Student: What chemical problem does this site on the KTSC domain-containing protein from Thiotrichales pose?

Tutor: It mixes greasy side chains on β-strands with exposed backbone and charges of both signs. A binder has to cover the nonpolar surface while giving partners to any polar groups it buries. The structures and binding effects here all come from computed predictions, not measurements.

Student: The target sequence is: MQYYQNLSGKSGVSTYAVSDDAILVEFRSGATYLYTEAQVGKANFSAMQALAKQGKGLSSFIARQVRKTFMKKFV

The starting antibody Fv is: VH: QVQLVQSGAEVKKPGASVKVSCKASGYNFTNSFINWVRQATGQGLEWMGGMDPNNGDKGYAQKFQGRVTMTTNTAISTAYMELSSLRSEDTAVYYCVRLDLNTTGPLLSRVYDPWGQGTLVTVSS VL: QSVLTQPPSASGTPGQRVTISCSGSSSNIGRGSVSWYQQLPGTAPKLLIYSNNKRLSGVPDRFSGSKSGTSASLAIGGLQSEDEADYYCAANLPENIMGLVFGGGTRLTVL

Here is the predicted structure of the unmutated complex.
């Protein structure tokens, strides 16, 4: 995992880890979600990777475009 | 110590079914995926499918779709693989394998470790 | 008819360096990560290398992996008699996070 920069200062995302076809997102609540390219589609996945690395917009993108399309939730 | 221990060898006739168990210990069973891989005698490894014990989601290799059922009992940290309509070509050692997601670095890694000891299923007439 | 192609056999003498190739395509090795497994006779496979080049804890550093384009390689330096085994490469499937495609395996003989 690496720290999300949170350039807006208001994101609920804490950390993330990426691979070519999956991204793991940990929220400040402690909830962690696995998203896969197969589940969210190529365009959405590419956007998630870019937003994670940029440190801005990932949480809102997930809420608007991806919301319930995770592969696995970790508690 | 993380460990997967499988049920013993089985001998079946063509057309029967077999159910192999895999008991996990040493980790939180619902935080990893469980996969099944088989190896026919003198042959290579073949992924059959896997599942998420937390929510029951499954993914089967196309070759086994319709003949394989993967289930878990989370109360006893045990996974099951059932293969139906057995043929002689199904004679193989069947392995369960934990897929764990390693996040200690900046990249997400898939770690297929450990493997169970294997269960020989012999299908003969 | 394995998805990934490995030479069926390899050999070397103690102390030599041996490499085992693994050839795939843009739909597997080109997009995903490669892992390598050692199978000693009569035993379950053991993970050696994951994420192309990372050794599992406890694996000797004479084992190393690499990936370039649609191909991968396992190198075994300082070859020892206990390295005689079958070696399998595998790649993640892009359509399923749990899925693997395997190479046909390479039987390594230590002469």
């Amino acid at each position: 995992m690496q720290y999300y920069q949170n350039l807006s200062g208001k994101s609920g995302v804490s950390t993330y880890a990426v691979s070519d076809d999956a991204i793991l997102v940990e929220f400040r609540s402690g909830a962690t979600y696995l998203y896969t390219e197969a589940q969210v589609g190529k365009a959405n996945f590419s956007a998630m990777q870019a937003l994670a690395k940029q440190g801005k917009g990932l949480s809102s993108f997930i809420a608007r475009q991806v919301r319930k399309t995770f592969m696995k939730k970790f508690v | 110590q993380v460990q997967l221990v499988q049920s013993g060898a089985e001998v079946k006739k063509p057309g029967a079914s077999v159910k192999v168990s895999c008991k996990a210990s040493g980790y939180n069973f619902t935080n990893s995926f469980i996969n099944w891989v088989r190896q026919a005698t003198g042959q290579g490894l073949e992924w059959m499918g896997g599942m998420d014990p937390n929510n029951g989601d499954k993914g089967y290799a196309q070759k086994f779709q319709g003949r394989v059922t993967m289930t878990t009992n989370t109360a006893i940290s045990t996974a099951y693989m059932e293969l139906s309509s057995l043929r002689s070509e199904d004679t193989a050692v069947y392995y369960c394998v934990r897929l764990d997601l390693n996040t200690t670095g900046p990249l997400l890694s898939r770690v297929y470790d450990p493997w169970g000891q294997g269960t020989l299923v012999t299908v003969s007439s | 008819q394995s998805v990934l192609t490995q030479p069926p056999s390899a050999s070397g003498t103690p102390g030599q360096r041996v490499t085992i190739s693994c050839s795939g395509s843009s739909s597997n090795i080109g997009r995903g990560s490669v892992s390598w497994y050692q199978q000693l006779p009569g035993t379950a496979p053991k993970l050696l290398i994951y994420s192309n080049n990372k050794r599992l804890s406890g694996v000797p550093d004479r084992f190393s992996g690499s990936k370039s384009g649609t191909s991968a390689s396992l190198a075994i330096g300082g070859l020892q008699s206990e390295d005689e085994a079958d070696y399998y490469c595998a790649a993640n499937l892009p359509e399923n996070i749990m899925g693997l495609v395997f190479g046909g395996g390479t039987r390594l003989t230590v002469l």

I'll call its heavy and light chains HC and LC, numbering each sequentially. HC L108, in CDR-H3, lies against target A17, A22 and L24 and makes a backbone hydrogen bond with V18. Does L108I weaken the interaction?

Tutor: No, the predicted interaction is essentially unaffected, so the parent sequence, our best so far, stays. Isoleucine keeps those contacts and also packs against target V18 and I23, while HC P106 loses its hydrogen bond to target Q2. The gain and loss may cancel.

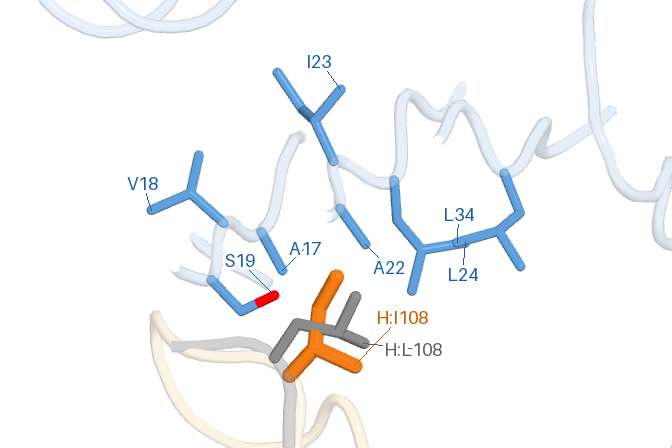
HC L108I by target A17, V18, A22, I23 and L24, with the old side chain gray, the new one orange and the target blue. Here and below, any dashes link polar atoms that lie close in one sampled model; the text counts only contacts that most of the models share.

Student: HC G105 pairs backbone to backbone with target M1. Does G105M leave affinity intact?

Tutor: No, predicted affinity drops, and we keep glycine. The candidate has no reliable bound structure, but methionine might crowd the target's N-terminus or restrict a bend that glycine allows.

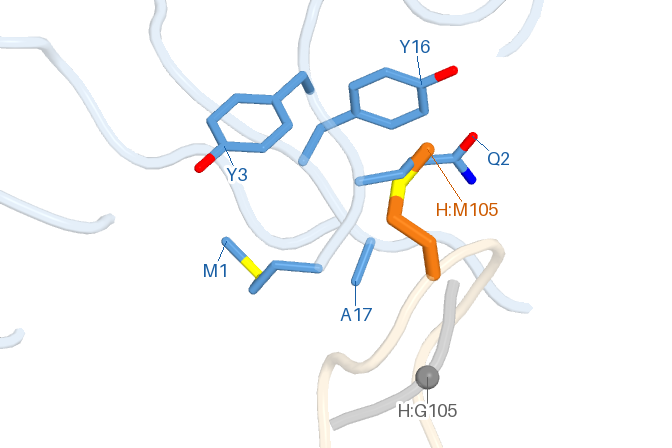
HC G105M, overlaid on the parent's pose, near target M1, Q2 and Y3.

Student: Next door, HC T104 only grazes target M1. Can you tell me whether T104L damages the interface?

Tutor: Yes, binding likely suffers, so threonine stays. The candidate's placement is uncertain, and so faint a contact explains little. Perhaps a larger, greasy side chain suits this part of the loop poorly.

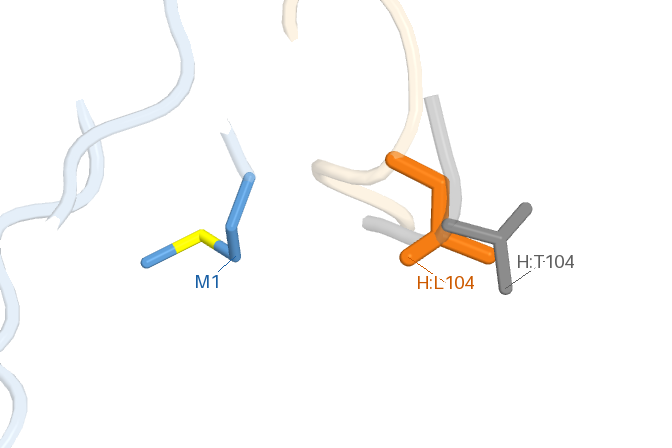
HC T104L, overlaid on the parent's pose, near target M1.

Student: One candidate combines HC N31E, N55T and L108W. N31 in CDR-H1 skims target K72 and F74, N55 in CDR-H2 skims M71, and L108 sits on A17, A22 and L24. Do they weaken the interaction?

Tutor: Yes, the modelled interaction weakens, and none is kept. No trustworthy pose emerges. Tryptophan could be too bulky for leucine's place, but we can't separate its effect from the others.

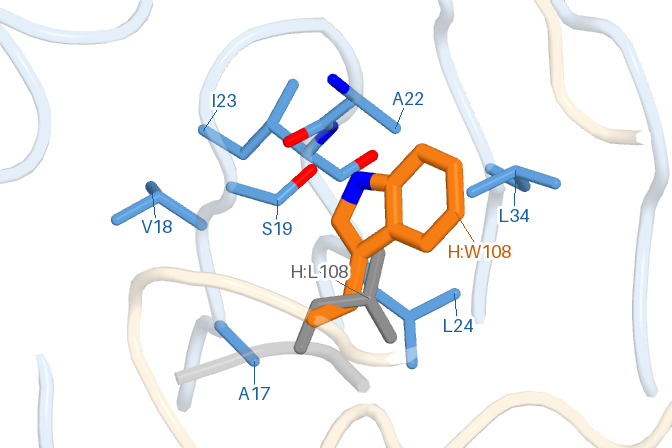
HC L108W, overlaid on the parent's pose, by target A17, V18, A22 and L24.

Student: HC L107 brushes target A17 and V18. Is affinity intact with L107V?

Tutor: Yes, it is predicted to be, though the parent sequence stands. Valine brushes the same residues, suggesting that leucine's extra length adds little.

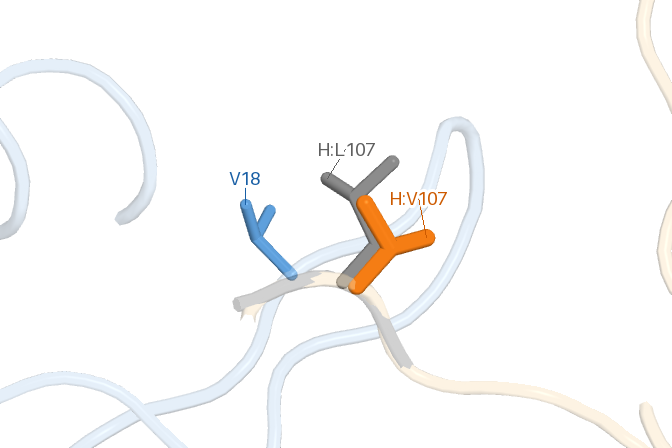
HC L107V near target V18.

Student: HC D52, in CDR-H2, rests against target K72 and forms a salt bridge with it. Does D52S damage the interface?

Tutor: Yes, binding is expected to suffer, so aspartate stays. The new geometry is uncertain, but short, neutral serine cannot balance the lysine's charge, which probably accounts for the loss.

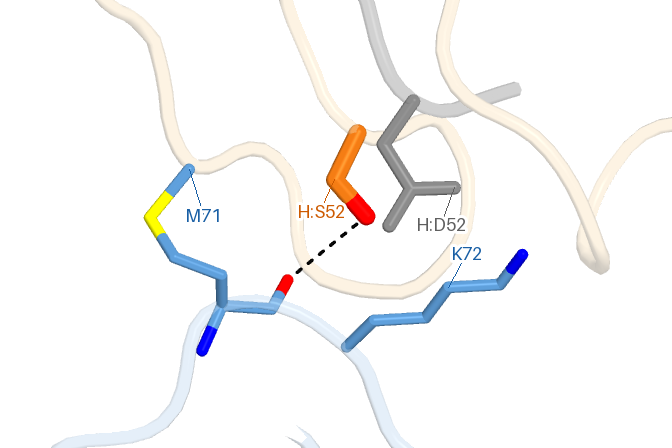
HC D52S near target M71 and K72.

Student: Take HC F33V, P106Q and L108Y together. F33 covers target L34, M71 and K72, P106 touches Q2 and hydrogen-bonds to it through the backbone, and L108 lies on A17, A22 and L24. Is the interaction weakened?

Tutor: Yes, it is predicted to weaken, and we keep none of them. There is no dependable pose. Losing phenylalanine's broad face, reshaping the loop or squeezing in tyrosine could each contribute.

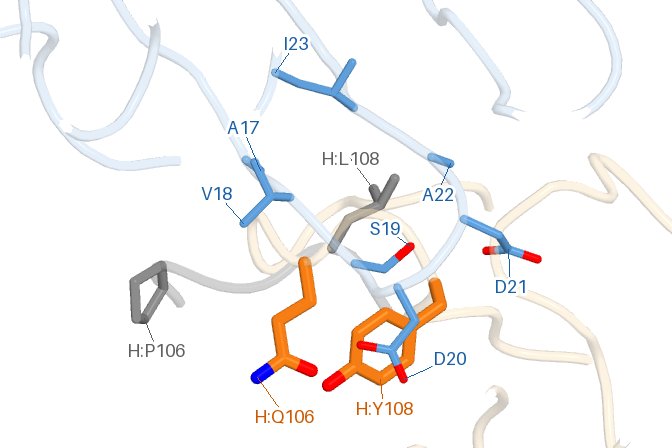
HC L108Y and P106Q, overlaid on the parent's pose, near target A17, V18, S19 and A22.

Student: Back at HC T104, on the fringe of target M1, does T104N preserve affinity?

Tutor: Yes, computed affinity is about the same, although the bound arrangement is doubtful and the parent sequence stays. Since leucine fared worse, this position may prefer a modest polar side chain.

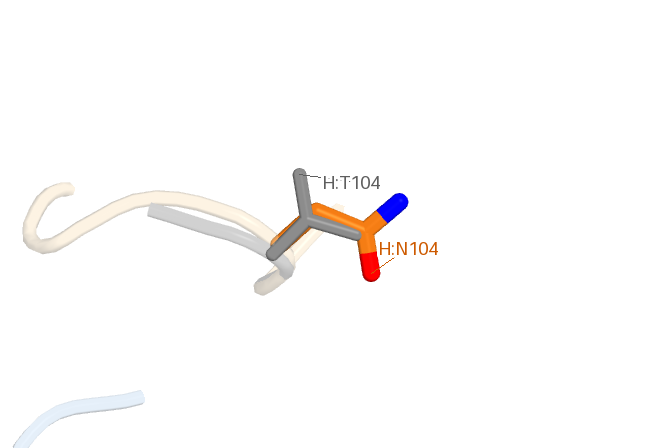
HC T104N, with no target residue close enough to draw.

Student: LC I97, in CDR-L3, nestles against target L34, T36 and M71. Does I97V harm the interface?

Tutor: Yes, binding likely suffers, so isoleucine remains. The candidate can't be placed with confidence, but valine is a carbon shorter and may leave this mostly nonpolar patch underfilled.

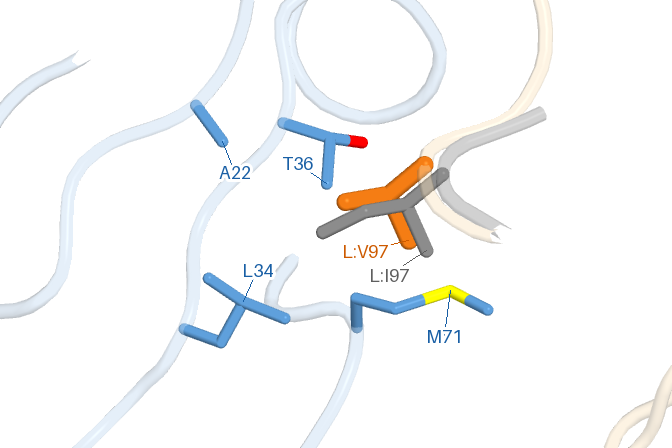
LC I97V by target A22, L34, T36 and M71.

Student: In the same loop, LC P94 hardly reaches target D21 and A38. Does P94R weaken the interaction?

Tutor: No, the predicted interaction tightens, and this candidate becomes the parent sequence. Arginine forms a salt bridge with target E37 and a hydrogen bond to the D20 backbone. Its length and positive charge seem to suit this acidic edge.

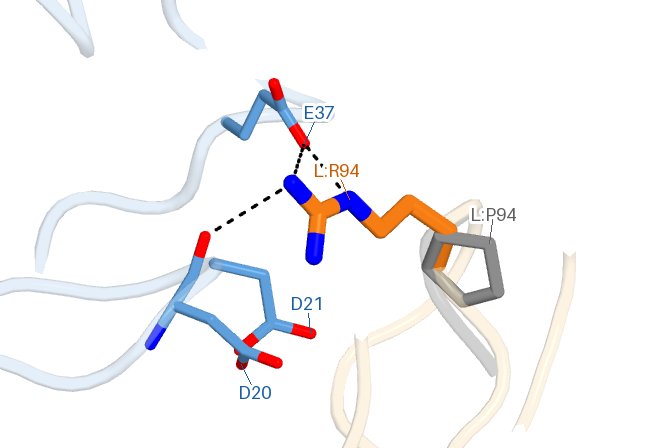
LC P94R near target D20, D21 and E37.

Student: HC R110, in CDR-H3, forms a salt bridge with target D21. Does R110N leave affinity intact?

Tutor: No, predicted affinity drops sharply, so arginine stays. No convincing pose is available, but asparagine lacks both the charge and the reach, suggesting that this salt bridge matters a great deal.

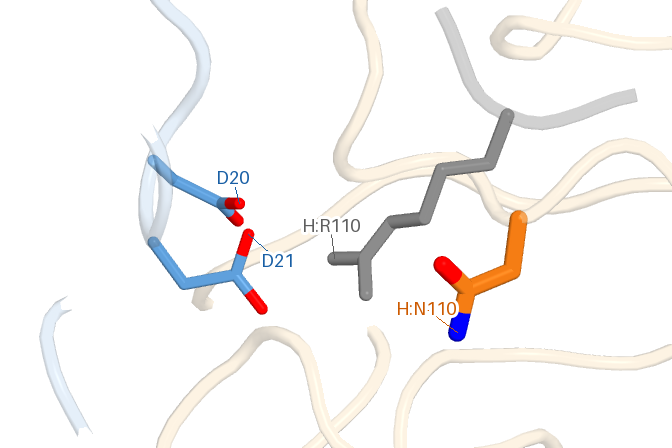
HC R110N, overlaid on the parent's pose, near target D20 and D21.

Student: HC D57, in CDR-H2, makes only glancing contact with target M71. Would D57Q damage the interface?

Tutor: No, it likely benefits binding, and it joins the parent sequence. Glutamine hydrogen-bonds to target Q39 and lies against M71. A longer, neutral side chain probably reaches further and is easier to bury beside methionine than a carboxylate.

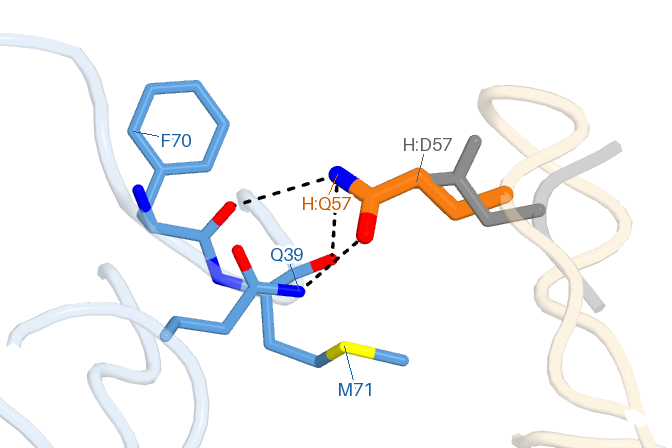
HC D57Q by target Q39, F70 and M71.

Student: Now consider HC N55G, P106G and L108I. In the parent sequence, N55 hydrogen-bonds to the target's M71 backbone, P106 engages Q2, and L108 covers A17, V18, A22 and L24. Do they weaken the interaction?

Tutor: No, the modelled interaction tightens greatly, and all three carry forward. G55 has no lasting target contact, G106 makes a backbone hydrogen bond with target V18, and I108 keeps its own while adding contact with I23. HC N54 gains a hydrogen bond to the target's K73 backbone, and HC T103 gains another to M1 and packs against A17. Meanwhile, HC L101 loses contact with target F74, and HC G105 loses its bond to M1.

The glycines may let both loops settle into a better fit. L108I alone changed little in the earlier parent sequence, but we can't credit any one mutation here.

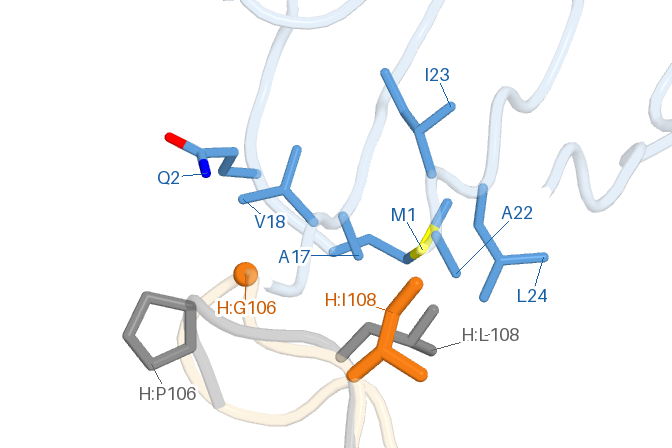
HC L108I and P106G by target Q2, A17, V18, A22, I23 and L24.

Student: LC L93, in CDR-L3, just skirts target D21. Does affinity hold with L93F?

Tutor: Yes, predicted affinity is intact, and the parent sequence stands. Phenylalanine also only skirts D21, so its ring seems to find nothing to cover. LC R31 regains a salt bridge with target E37, without a clear overall benefit.

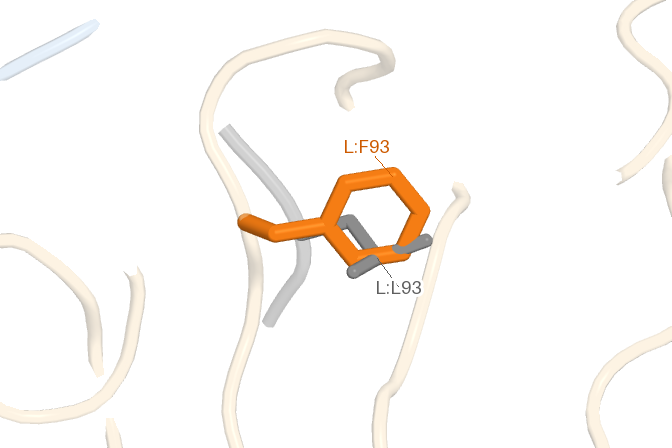
LC L93F, with no target residue close enough to draw.

Student: HC T103 packs against target M1 and A17, and both its backbone and side chain hydrogen-bond to the M1 backbone. Does T103Y damage the interface?

Tutor: Yes, binding likely suffers, so threonine stays. Tyrosine keeps the backbone pairing and M1 packing, but trades A17 for L24 and loses the side-chain hydrogen bond. Its hydroxyl probably sits too far out to replace threonine's.

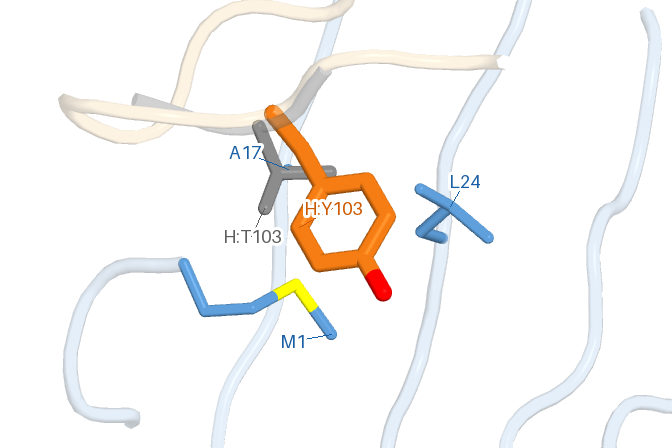
HC T103Y by target M1, A17 and L24.

Student: What about HC N31P, I108T and R110V together? N31 skims target K72, F74 and V75, I108 covers A17, V18 and A22 through L24, and R110 pairs with D21. Is the interaction weakened?

Tutor: Yes, the predicted interaction is far weaker, and none is kept. P31 packs against target F74. T108 adds hydrogen bonds to target A17 and S19 but stops packing against V18, I23 and L24, and V110 scarcely reaches D21. Elsewhere, LC S33 hydrogen-bonds to target D21 and HC L101 contacts L24, while HC N54 and Q57 lose hydrogen bonds. Losing the salt bridge is a plausible cause, given R110N, though the other mutations may contribute.

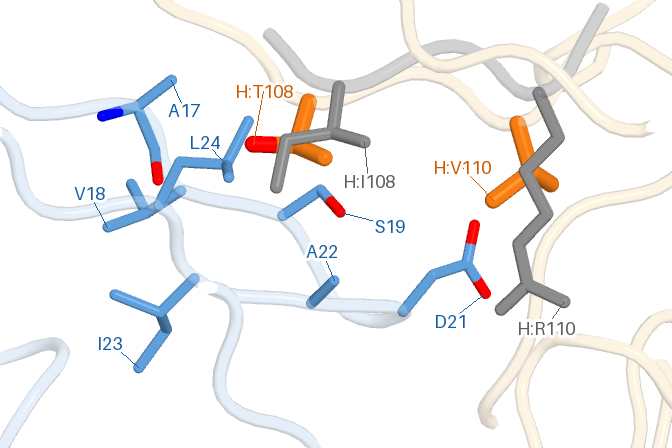
HC I108T and R110V by target A17, V18, S19, D21, A22 and L24.

Student: Which design is best overall?

Tutor: The one carrying LC P94R and HC N55G, D57Q, P106G and L108I. It is predicted to bind far better than the start, with a confidently modelled interface.

Its sequence is: VH: QVQLVQSGAEVKKPGASVKVSCKASGYNFTNSFINWVRQATGQGLEWMGGMDPNGGQKGYAQKFQGRVTMTTNTAISTAYMELSSLRSEDTAVYYCVRLDLNTTGGLISRVYDPWGQGTLVTVSS VL: QSVLTQPPSASGTPGQRVTISCSGSSSNIGRGSVSWYQQLPGTAPKLLIYSNNKRLSGVPDRFSGSKSGTSASLAIGGLQSEDEADYYCAANLRENIMGLVFGGGTRLTVL

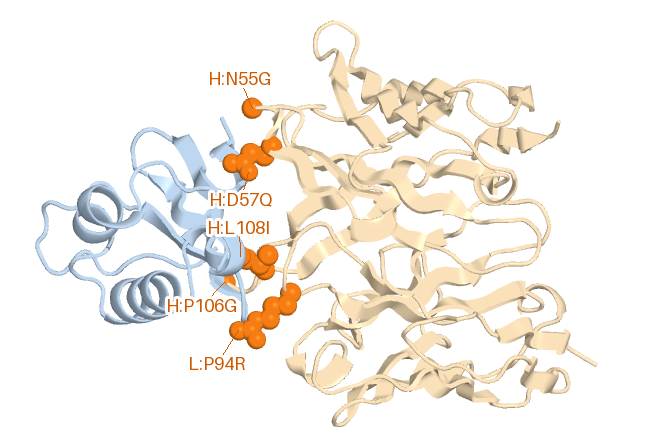
The final complex, with the target pale blue, the binder pale orange and side chains that differ from the start as orange spheres.

Student: So what does this target want from a binder?

Tutor: The predictions favor complementary charges: HC R110 for target D21, HC D52 for K72 and LC R94 for E37. They favor nonpolar cover for target L34 and M71, supplied by HC F33 and LC I97, and leucine or isoleucine at HC 108 over A17, A22 and L24. Neutral polar side chains suit HC 103, where threonine meets the target's M1 backbone, and HC 57, where glutamine reaches Q39. Glycines at HC 55 and 106 are favored as part of a combination, with the CDR-H3 backbone bonding to target V18.

They argue against removing the charge at HC 52 or 110, shortening LC I97, or adding hydrophobic bulk at HC 103 through 105. Aromatics at HC 108 also look unpromising, though they appear only alongside other mutations.